# Reshaping a nanobody's interface with a DUF4440 protein

The starting design is a 114-residue nanobody that sits across strands and adjoining loops of its target, a DUF4440 domain-containing protein from Deinococcus aquiradiocola.

Target sequence: MIPTNSAAEQDVRRTVTHLHQAMVDARTDVLEDLLDPGYTLTHLTGEVQPREAWFAAIRSRAFEYHHIREVATAVALEPDVAVVTGRGIVTATIHGMRHPWRLAFVMRFVRTGGRWVAMNAQYSTW

Starting nanobody: QVQLQESGGGLVQAGGSLRLSCAASGSIFSGYFMGWYRQAPGKQREFVAISNDRNTMYAGSVKGRFTISRDNAKNTVYLQMNSLEPEDTAVYYCNVSNDDDEYWGQGTQVTVSA

Backbone model:
């Protein structure tokens, strides 16, 4: 079925794009507003990183996001929960290794106070 | 154009070792990334290891057991696989890439028996 283009789905899609732009801009202040305090990121390597450790890696430039091309996304939507699955090419320097990473992701969101807040993300390859 | 040929796969008992090789035909410059991915039947392709001239990165499931290395003079990348387990059974693919180009090998089967 073609995904519904409800206002809620469009809001979630915009939130994902906003999150990706904040990563490229190294705006951890913006990311703080988009991510739950308990947010975790599971990396391609299998490492689970807490939000604050991820912010520290961005601020120290251990993680530098240069460019993110969203290739495909799909949204599974409930009234206050969304799961976004997607694929992208993430050109990033990770601990000194700049590479156009082929990343598939699953991001889980909860709607709080009229906006979508990311609870976790899991990354793999595609 | 670059073509990649993997070799060194085969059947090995758990706890054993294998060394995979990937030879590139054509010119490979120091700016290329060389890496290994694997795919078991019915599963998605999984990252294993990647290297450039100075740095390496490994999947957590293989770190400490597998070592990627390269010989730029021979245009060859290697994967030394030690302490193999049945869960390492997969087709292993060599990958060579830079900002503009990406090349894949045809794969070599690794089968680890209990």

All structures here are model-generated, and all binding effects are predicted from them rather than measured. Numbering is sequential along each chain, not by an antibody scheme, and residues belong to the binder unless marked as the target's.

In CDR2, Ile50 rests against target Met97, His99 and Trp101, while Met57 meets target Thr45 and Trp101. Phe33 of CDR1 also covers target Met97 and His99, and Glu102 of CDR3 forms a salt bridge with target Arg102. From the framework, Tyr37 leans on target Thr125, Phe47 contacts target Leu44, and Gly60 shares a backbone hydrogen bond with target Thr45. This design is the first lead, and each mutant is made from and compared with the current lead.

## CDR2 and its neighbours along target Met97 and Thr45

Where Ser51Phe and Ala59Ser are made, predicted affinity falls steeply. In the current lead, Ser51 only grazes target Met97 and Ala59 only grazes target Thr45. The mutant has no reliable modelled placement, and such faint contacts do not explain the loss.

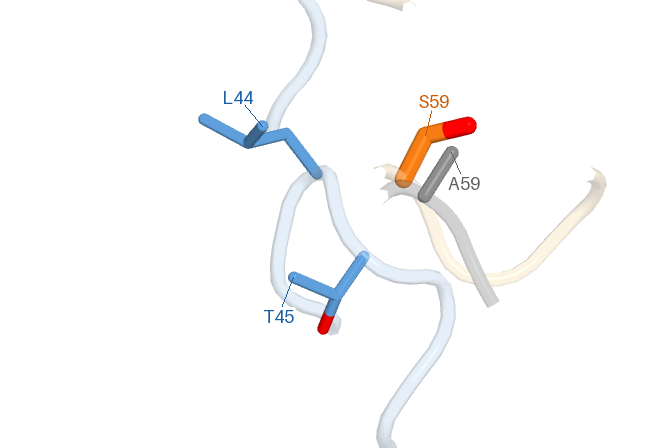
Ala59Ser near target Leu44 and Thr45, with the old side chain gray, the new one orange and target residues blue. Each close-up shows one of several predicted models, with close polar atoms joined by dashes; the text follows the consensus of the predictions, so the two can differ.

The thing to know about Ile50Arg with Ser51Thr is that it greatly weakens the predicted interaction. Ile50 normally fits against target Met97, His99 and Trp101, and no convincing complex emerges for the mutant. A long, charged arginine plausibly suits this largely nonpolar patch poorly, although the threonine may contribute.

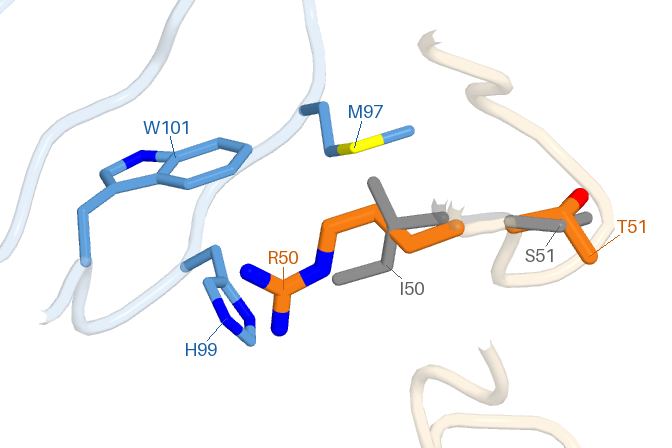
Ile50Arg and Ser51Thr, laid onto the earlier design's pose, with target Met97, His99 and Trp101.

Phe33Trp with Ala59Phe renders the binder less potent in the prediction. Trp33 gives up target Met97, lies along target Arg98, His99 and Pro100, and hydrogen-bonds to that arginine's backbone. Phe59 presses on target Thr45, which alanine only brushed. Added contact evidently need not help, and the starting design remains the current lead.

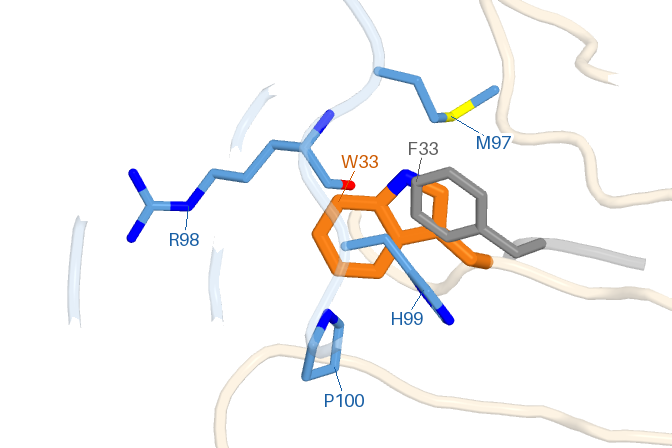
Phe33Trp beside target Met97, Arg98, His99 and Pro100.

Ser51Trp with Thr56Asn: a much worse predicted binder. Both original residues sit at the fringe of target Met97, and the mutant cannot be placed with confidence. Tryptophan may crowd CDR2, but its effect cannot be separated from that of the asparagine.

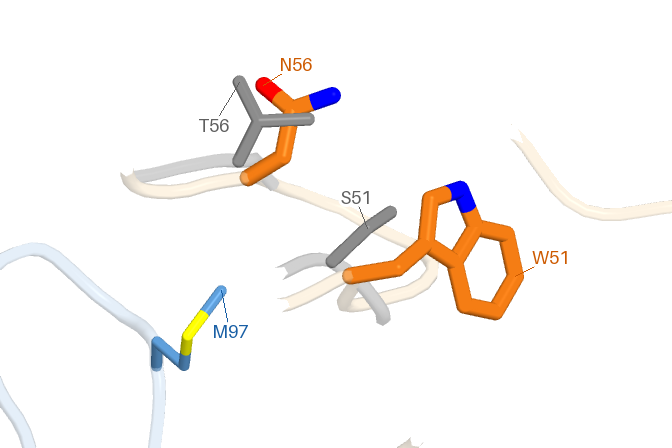
Thr56Asn and Ser51Trp near target Met97.

Predicted binding after Asn55Ile and Tyr58Leu is far worse than that of the current lead. Asn55 skims target Gly96 and Met97, and Tyr58 skims target Thr45; where their replacements lie is uncertain. Asparagine adopts turn conformations that branched isoleucine resists, so a distorted loop is one possibility.

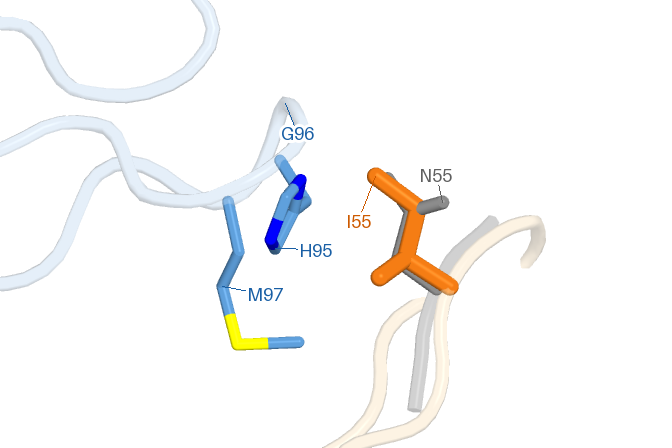
Asn55Ile beside target His95, Gly96 and Met97.

Where Asn55Leu and Ala59Trp are made, computed affinity drops sharply. Larger, hydrophobic groups replace residues in light contact with target Gly96 and Met97 and with target Thr45, respectively. No dependable binding mode results, suggesting that nonpolar bulk alone does not tighten these margins.

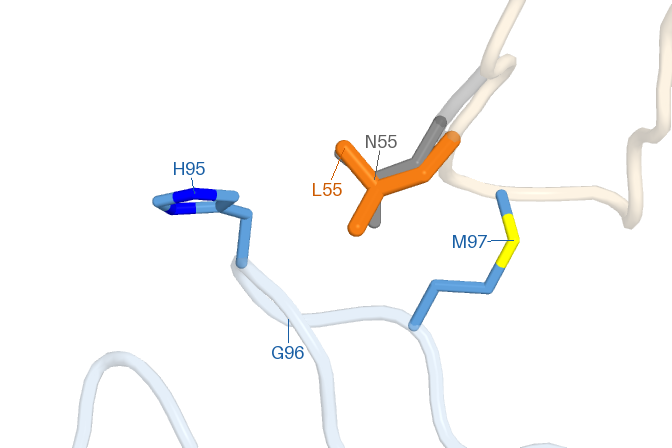
Asn55Leu with target His95, Gly96 and Met97.

The pairing of Ser51Asp and Ala59Val severely weakens the modelled interaction. The original residues hardly reach target Met97 and Thr45, and the mutant's position is unresolved. A carboxylate near methionine or a branched side chain at 59 could be costly, but the contacts do not settle it.

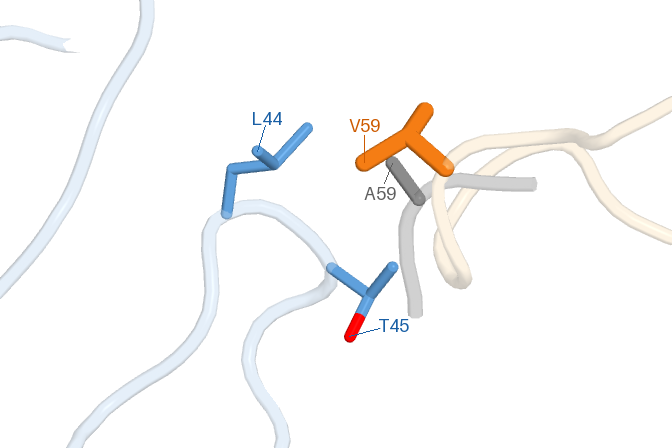
Ala59Val near target Leu44 and Thr45.

## The CDR loops along target Met97 to Trp101

Ile50His and Ser97Gln render the binder far less potent in the prediction. In the current lead, Ile50 nestles against target Met97, His99 and Trp101, while Ser97 of CDR3 just reaches target His99. The mutant yields no trustworthy complex, perhaps because a flat, polar ring is a poor substitute for isoleucine.

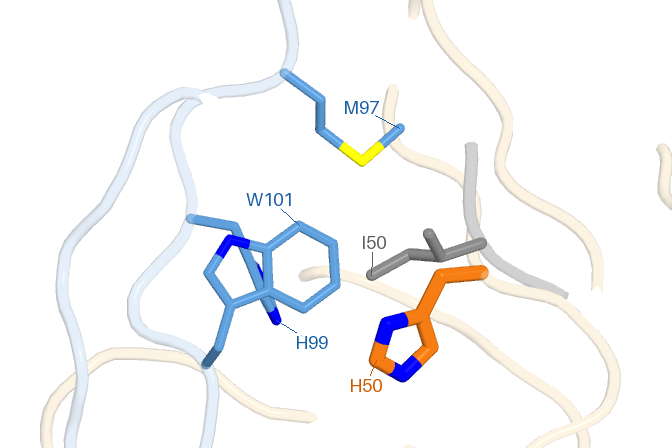
Ile50His with target Met97, His99 and Trp101.

Asn55Ser with Asp99Glu: essentially no change in predicted binding. Ser55 keeps a glancing contact with target Met97, though not target Gly96, and the longer Glu99 settles against target Pro100, which aspartate only brushed. Keeping 55 small and polar and 99 acidic may explain the tolerance. Neither replacement is carried forward.

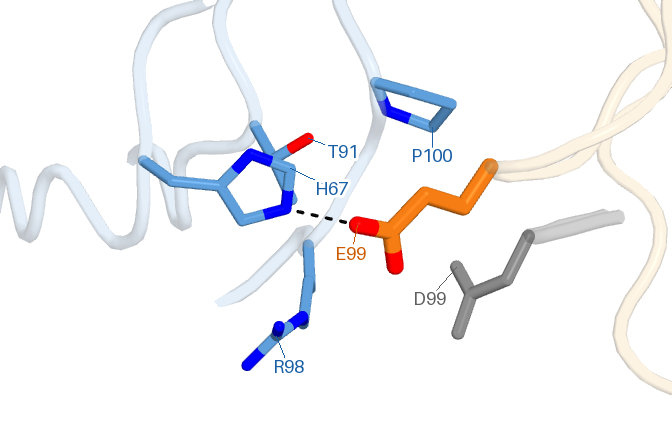
Asp99Glu among target His67, Thr91, Arg98 and Pro100.

Modelled binding after Ile50Trp and Asn55Tyr is far poorer than that of the current lead. Large rings replace both the isoleucine facing target Met97, His99 and Trp101 and the asparagine near target Gly96. Crowding is a reasonable guess, though there is no reliable structure to show it.

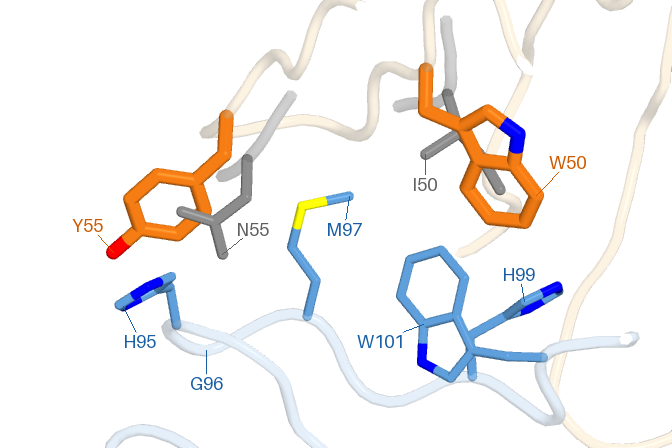
Ile50Trp and Asn55Tyr with target His95, Gly96, Met97, His99 and Trp101.

Where Phe33Tyr and Asn52Tyr are made, expected affinity declines. Tyr52 stays as marginal to target Met97 as asparagine was. Tyr33 keeps target His99 but trades target Met97 for target Arg98, hydrogen-bonding to its backbone. Trp33 shifts similarly, hinting that this trade is unfavorable.

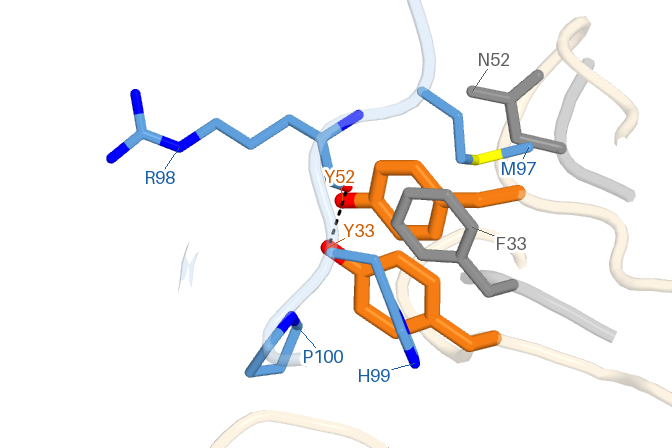
Phe33Tyr and Asn52Tyr beside target Met97, Arg98, His99 and Pro100.

The thing to know about Ile50Trp with Asp99Trp is that it greatly weakens the computed interaction. The mutant gives up isoleucine at target Met97, His99 and Trp101 and an acid near target Pro100, and it finds no well-defined placement. Both Trp50 mutants fare alike, which casts suspicion on that replacement without isolating it.

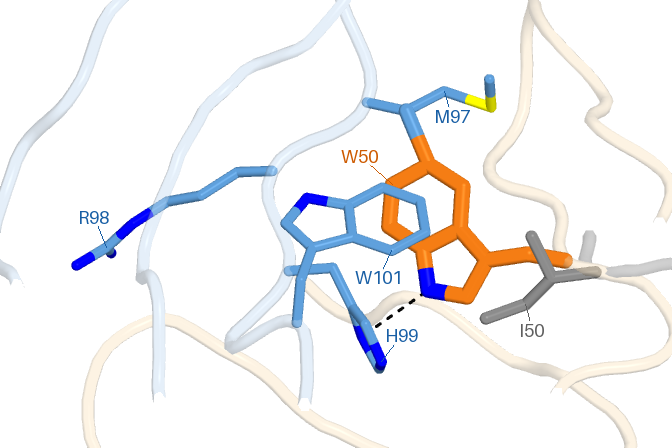
Ile50Trp with target Met97, Arg98, His99 and Trp101.

Asn55Phe and Tyr58Arg are predicted to render the binder much less potent. Their predecessors lightly touch target Gly96, Met97 and Thr45, and the new contacts cannot be established. Isoleucine, leucine, tyrosine and phenylalanine at 55 all accompany large losses while serine does not, suggesting a preference for small, polar residues.

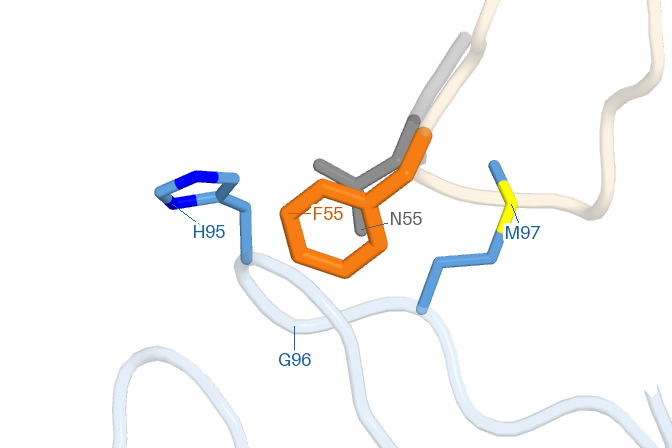
Asn55Phe near target His95, Gly96 and Met97.

Ser51Gly with Ser97Gln: no appreciable change in computed binding. Gly51 remains peripheral to target Met97, while Gln97 lies more fully against target His99 and hydrogen-bonds to the backbone of target Pro100. Asn55 gains contact with target Met97 as Ile50 loses it. The mutant is not kept, but its tolerance of Gln97 points to Ile50His as the likelier problem in the earlier pairing.

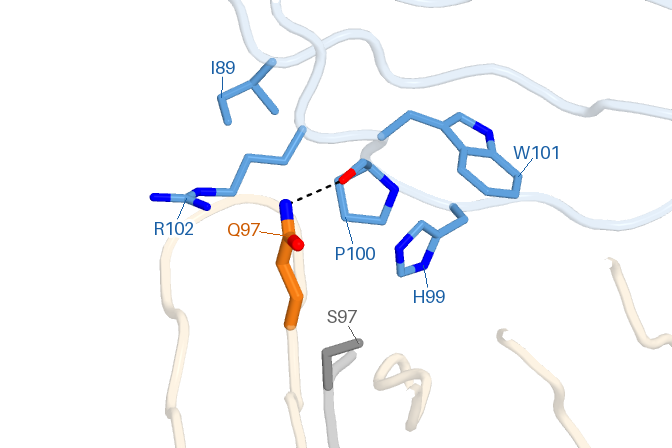
Ser97Gln beside target His99, Pro100, Trp101 and Arg102.

Predicted binding after Ile50Val and Tyr58Phe is worse than that of the current lead. Valine, one carbon shorter, holds target Met97 and Trp101 but no longer reaches target His99. Phe58, like tyrosine, only skirts target Thr45. Asp99 gains a salt bridge with target Arg98, apparently too little to offset the reduced packing or the missing hydroxyl.

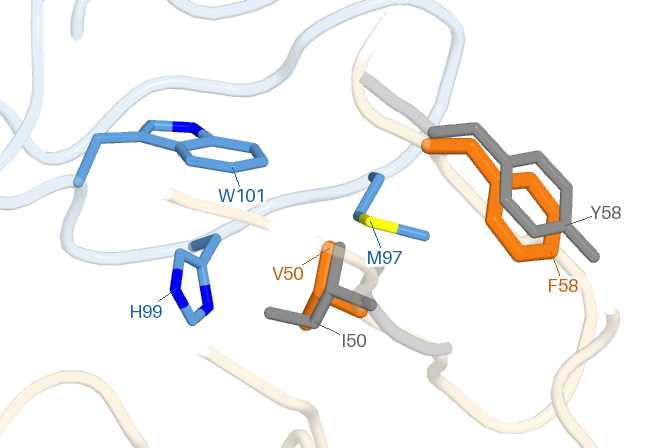
Ile50Val and Tyr58Phe with target Met97, His99 and Trp101.

## CDR1, CDR3 and the surface from target Gly96 to Arg102

Where Phe33Pro and Glu102Asp are made, predicted affinity climbs steeply, and this mutant becomes the current lead. Pro33 retains target Met97 while releasing target His99, and the shorter Asp102 keeps the salt bridge to target Arg102 with less packing against it. Elsewhere, Asn52 now meets target Met97 and hydrogen-bonds to the backbone of target Gly96, and Ser97 rests on target Pro100. Removing the aromatic ring may let neighbouring loops approach more closely, though neither replacement can take sole credit.

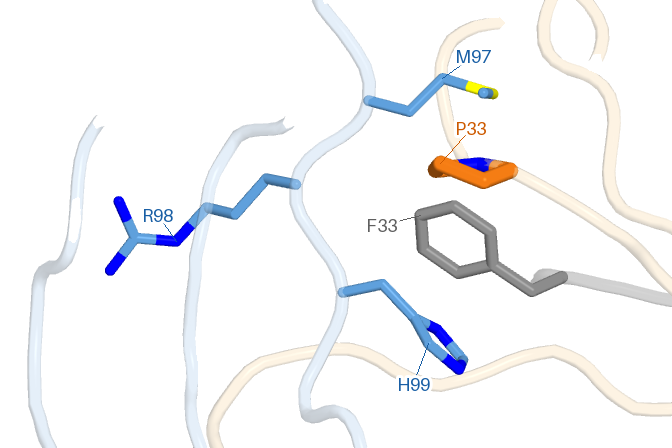
Phe33Pro beside target Met97, Arg98 and His99.

The combination of Ser97Lys and Asp99Gln severely weakens the predicted interaction. In the current lead, Ser97 lies against target Pro100 and Asp99 forms a salt bridge with target Arg98. The mutant, which has no credible bound arrangement, adds a positive charge and removes a negative one. That probably suits a surface bearing arginines poorly.

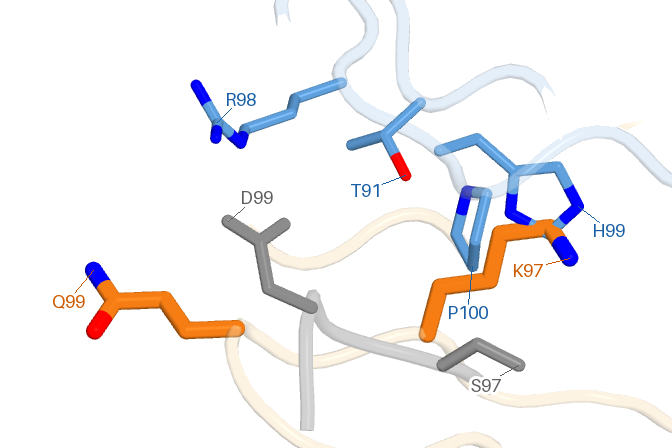
Ser97Lys and Asp99Gln, laid onto the earlier design's pose, with target Thr91, Arg98, His99 and Pro100.

Tyr32Asp and Ser51Gln render the binder more potent in the prediction, and both join the current lead. Neither tyrosine nor aspartate at 32 contacts the target consistently, and Gln51, like serine, only grazes target Met97. The gain therefore looks indirect, perhaps through a shift in how the loops sit. Gln44 now hydrogen-bonds to target Arg87, Arg54 meets target Gly96, and Asn55 hydrogen-bonds to the backbone of target Ile94. In exchange, Met57 leaves target Thr45 and Asp99 loses its salt bridge with target Arg98.

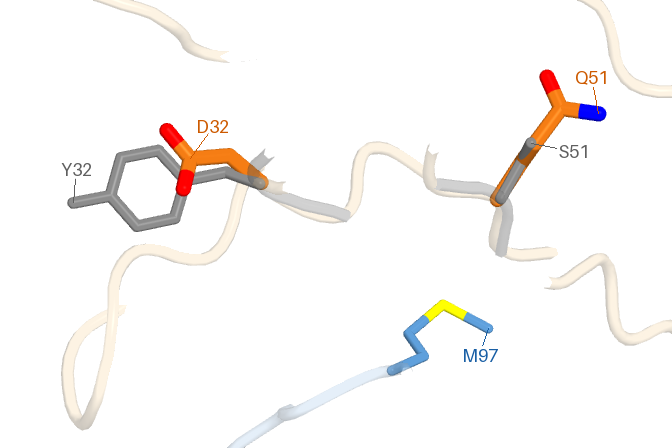
Ser51Gln and Tyr32Asp with target Met97.

Ser30Gly with Asp102Glu: a worse predicted binder, and it is not kept. Position 30 makes no lasting target contact either way, and Glu102 preserves aspartate's contact with target Pro100 and salt bridge with target Arg102. The losses appear in CDR2, where Arg54 leaves target Gly96 and Asn55 lets go of target Ile94 and Met97. A longer acid or a more flexible CDR1 might shift the binder, but the local contacts do not show how.

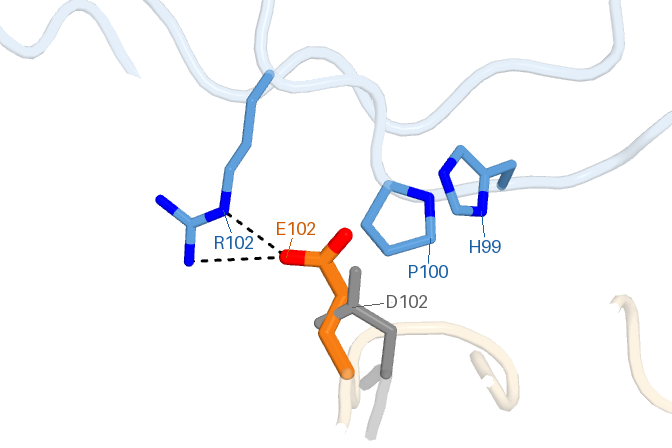
Asp102Glu beside target His99, Pro100 and Arg102.

## The whole interface

The best design overall carries Tyr32Asp, Phe33Pro, Ser51Gln and Glu102Asp. It is predicted to bind far better than the starting nanobody, with a confidently modelled interface.

Final nanobody: QVQLQESGGGLVQAGGSLRLSCAASGSIFSGDPMGWYRQAPGKQREFVAIQNDRNTMYAGSVKGRFTISRDNAKNTVYLQMNSLEPEDTAVYYCNVSNDDDDYWGQGTQVTVSA

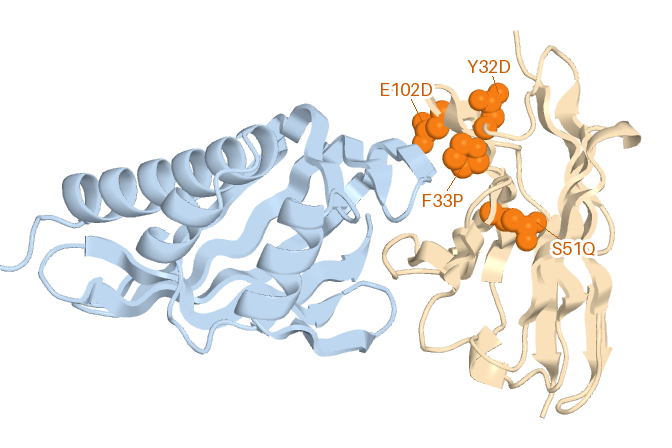
The final complex, with the target pale blue, the binder pale orange and side chains that differ from the start as orange spheres.

The predictions favor a nonpolar centre over target Met97, His99 and Trp101, supplied by Pro33, Ile50 and Met57. Since every mutant pairs two replacements, preferences at single positions are inferences. Isoleucine appears to be the best fit tried at 50, where mutants with smaller, aromatic or charged residues all lose ground. At 33, compact proline is favored over larger rings.

Around that centre, the predictions favor polar residues that can reach the target's backbone, with Asn52 bonding to target Gly96 and Asn55 to target Ile94. The framework also carries part of the interface. Phe47 lies against target Leu44, Trp101 and Thr125, and Arg45 engages target Thr125 and Trp126, despite sitting near the like charge of target Arg102. Tyr37, Gln44 and Gly60 hydrogen-bond to target His99, Arg87 and Thr45, respectively.

In CDR3, the predictions favor an uncharged polar residue at 97, beside target His99 and Pro100, and acids facing the arginines: Asp100 pairs with target Arg98, and Asp102 with target Arg102. They argue against making CDR3 more positive, placing large hydrophobic groups at 55 or disturbing Ile50, and they offer no support for replacing Tyr58 or Ala59.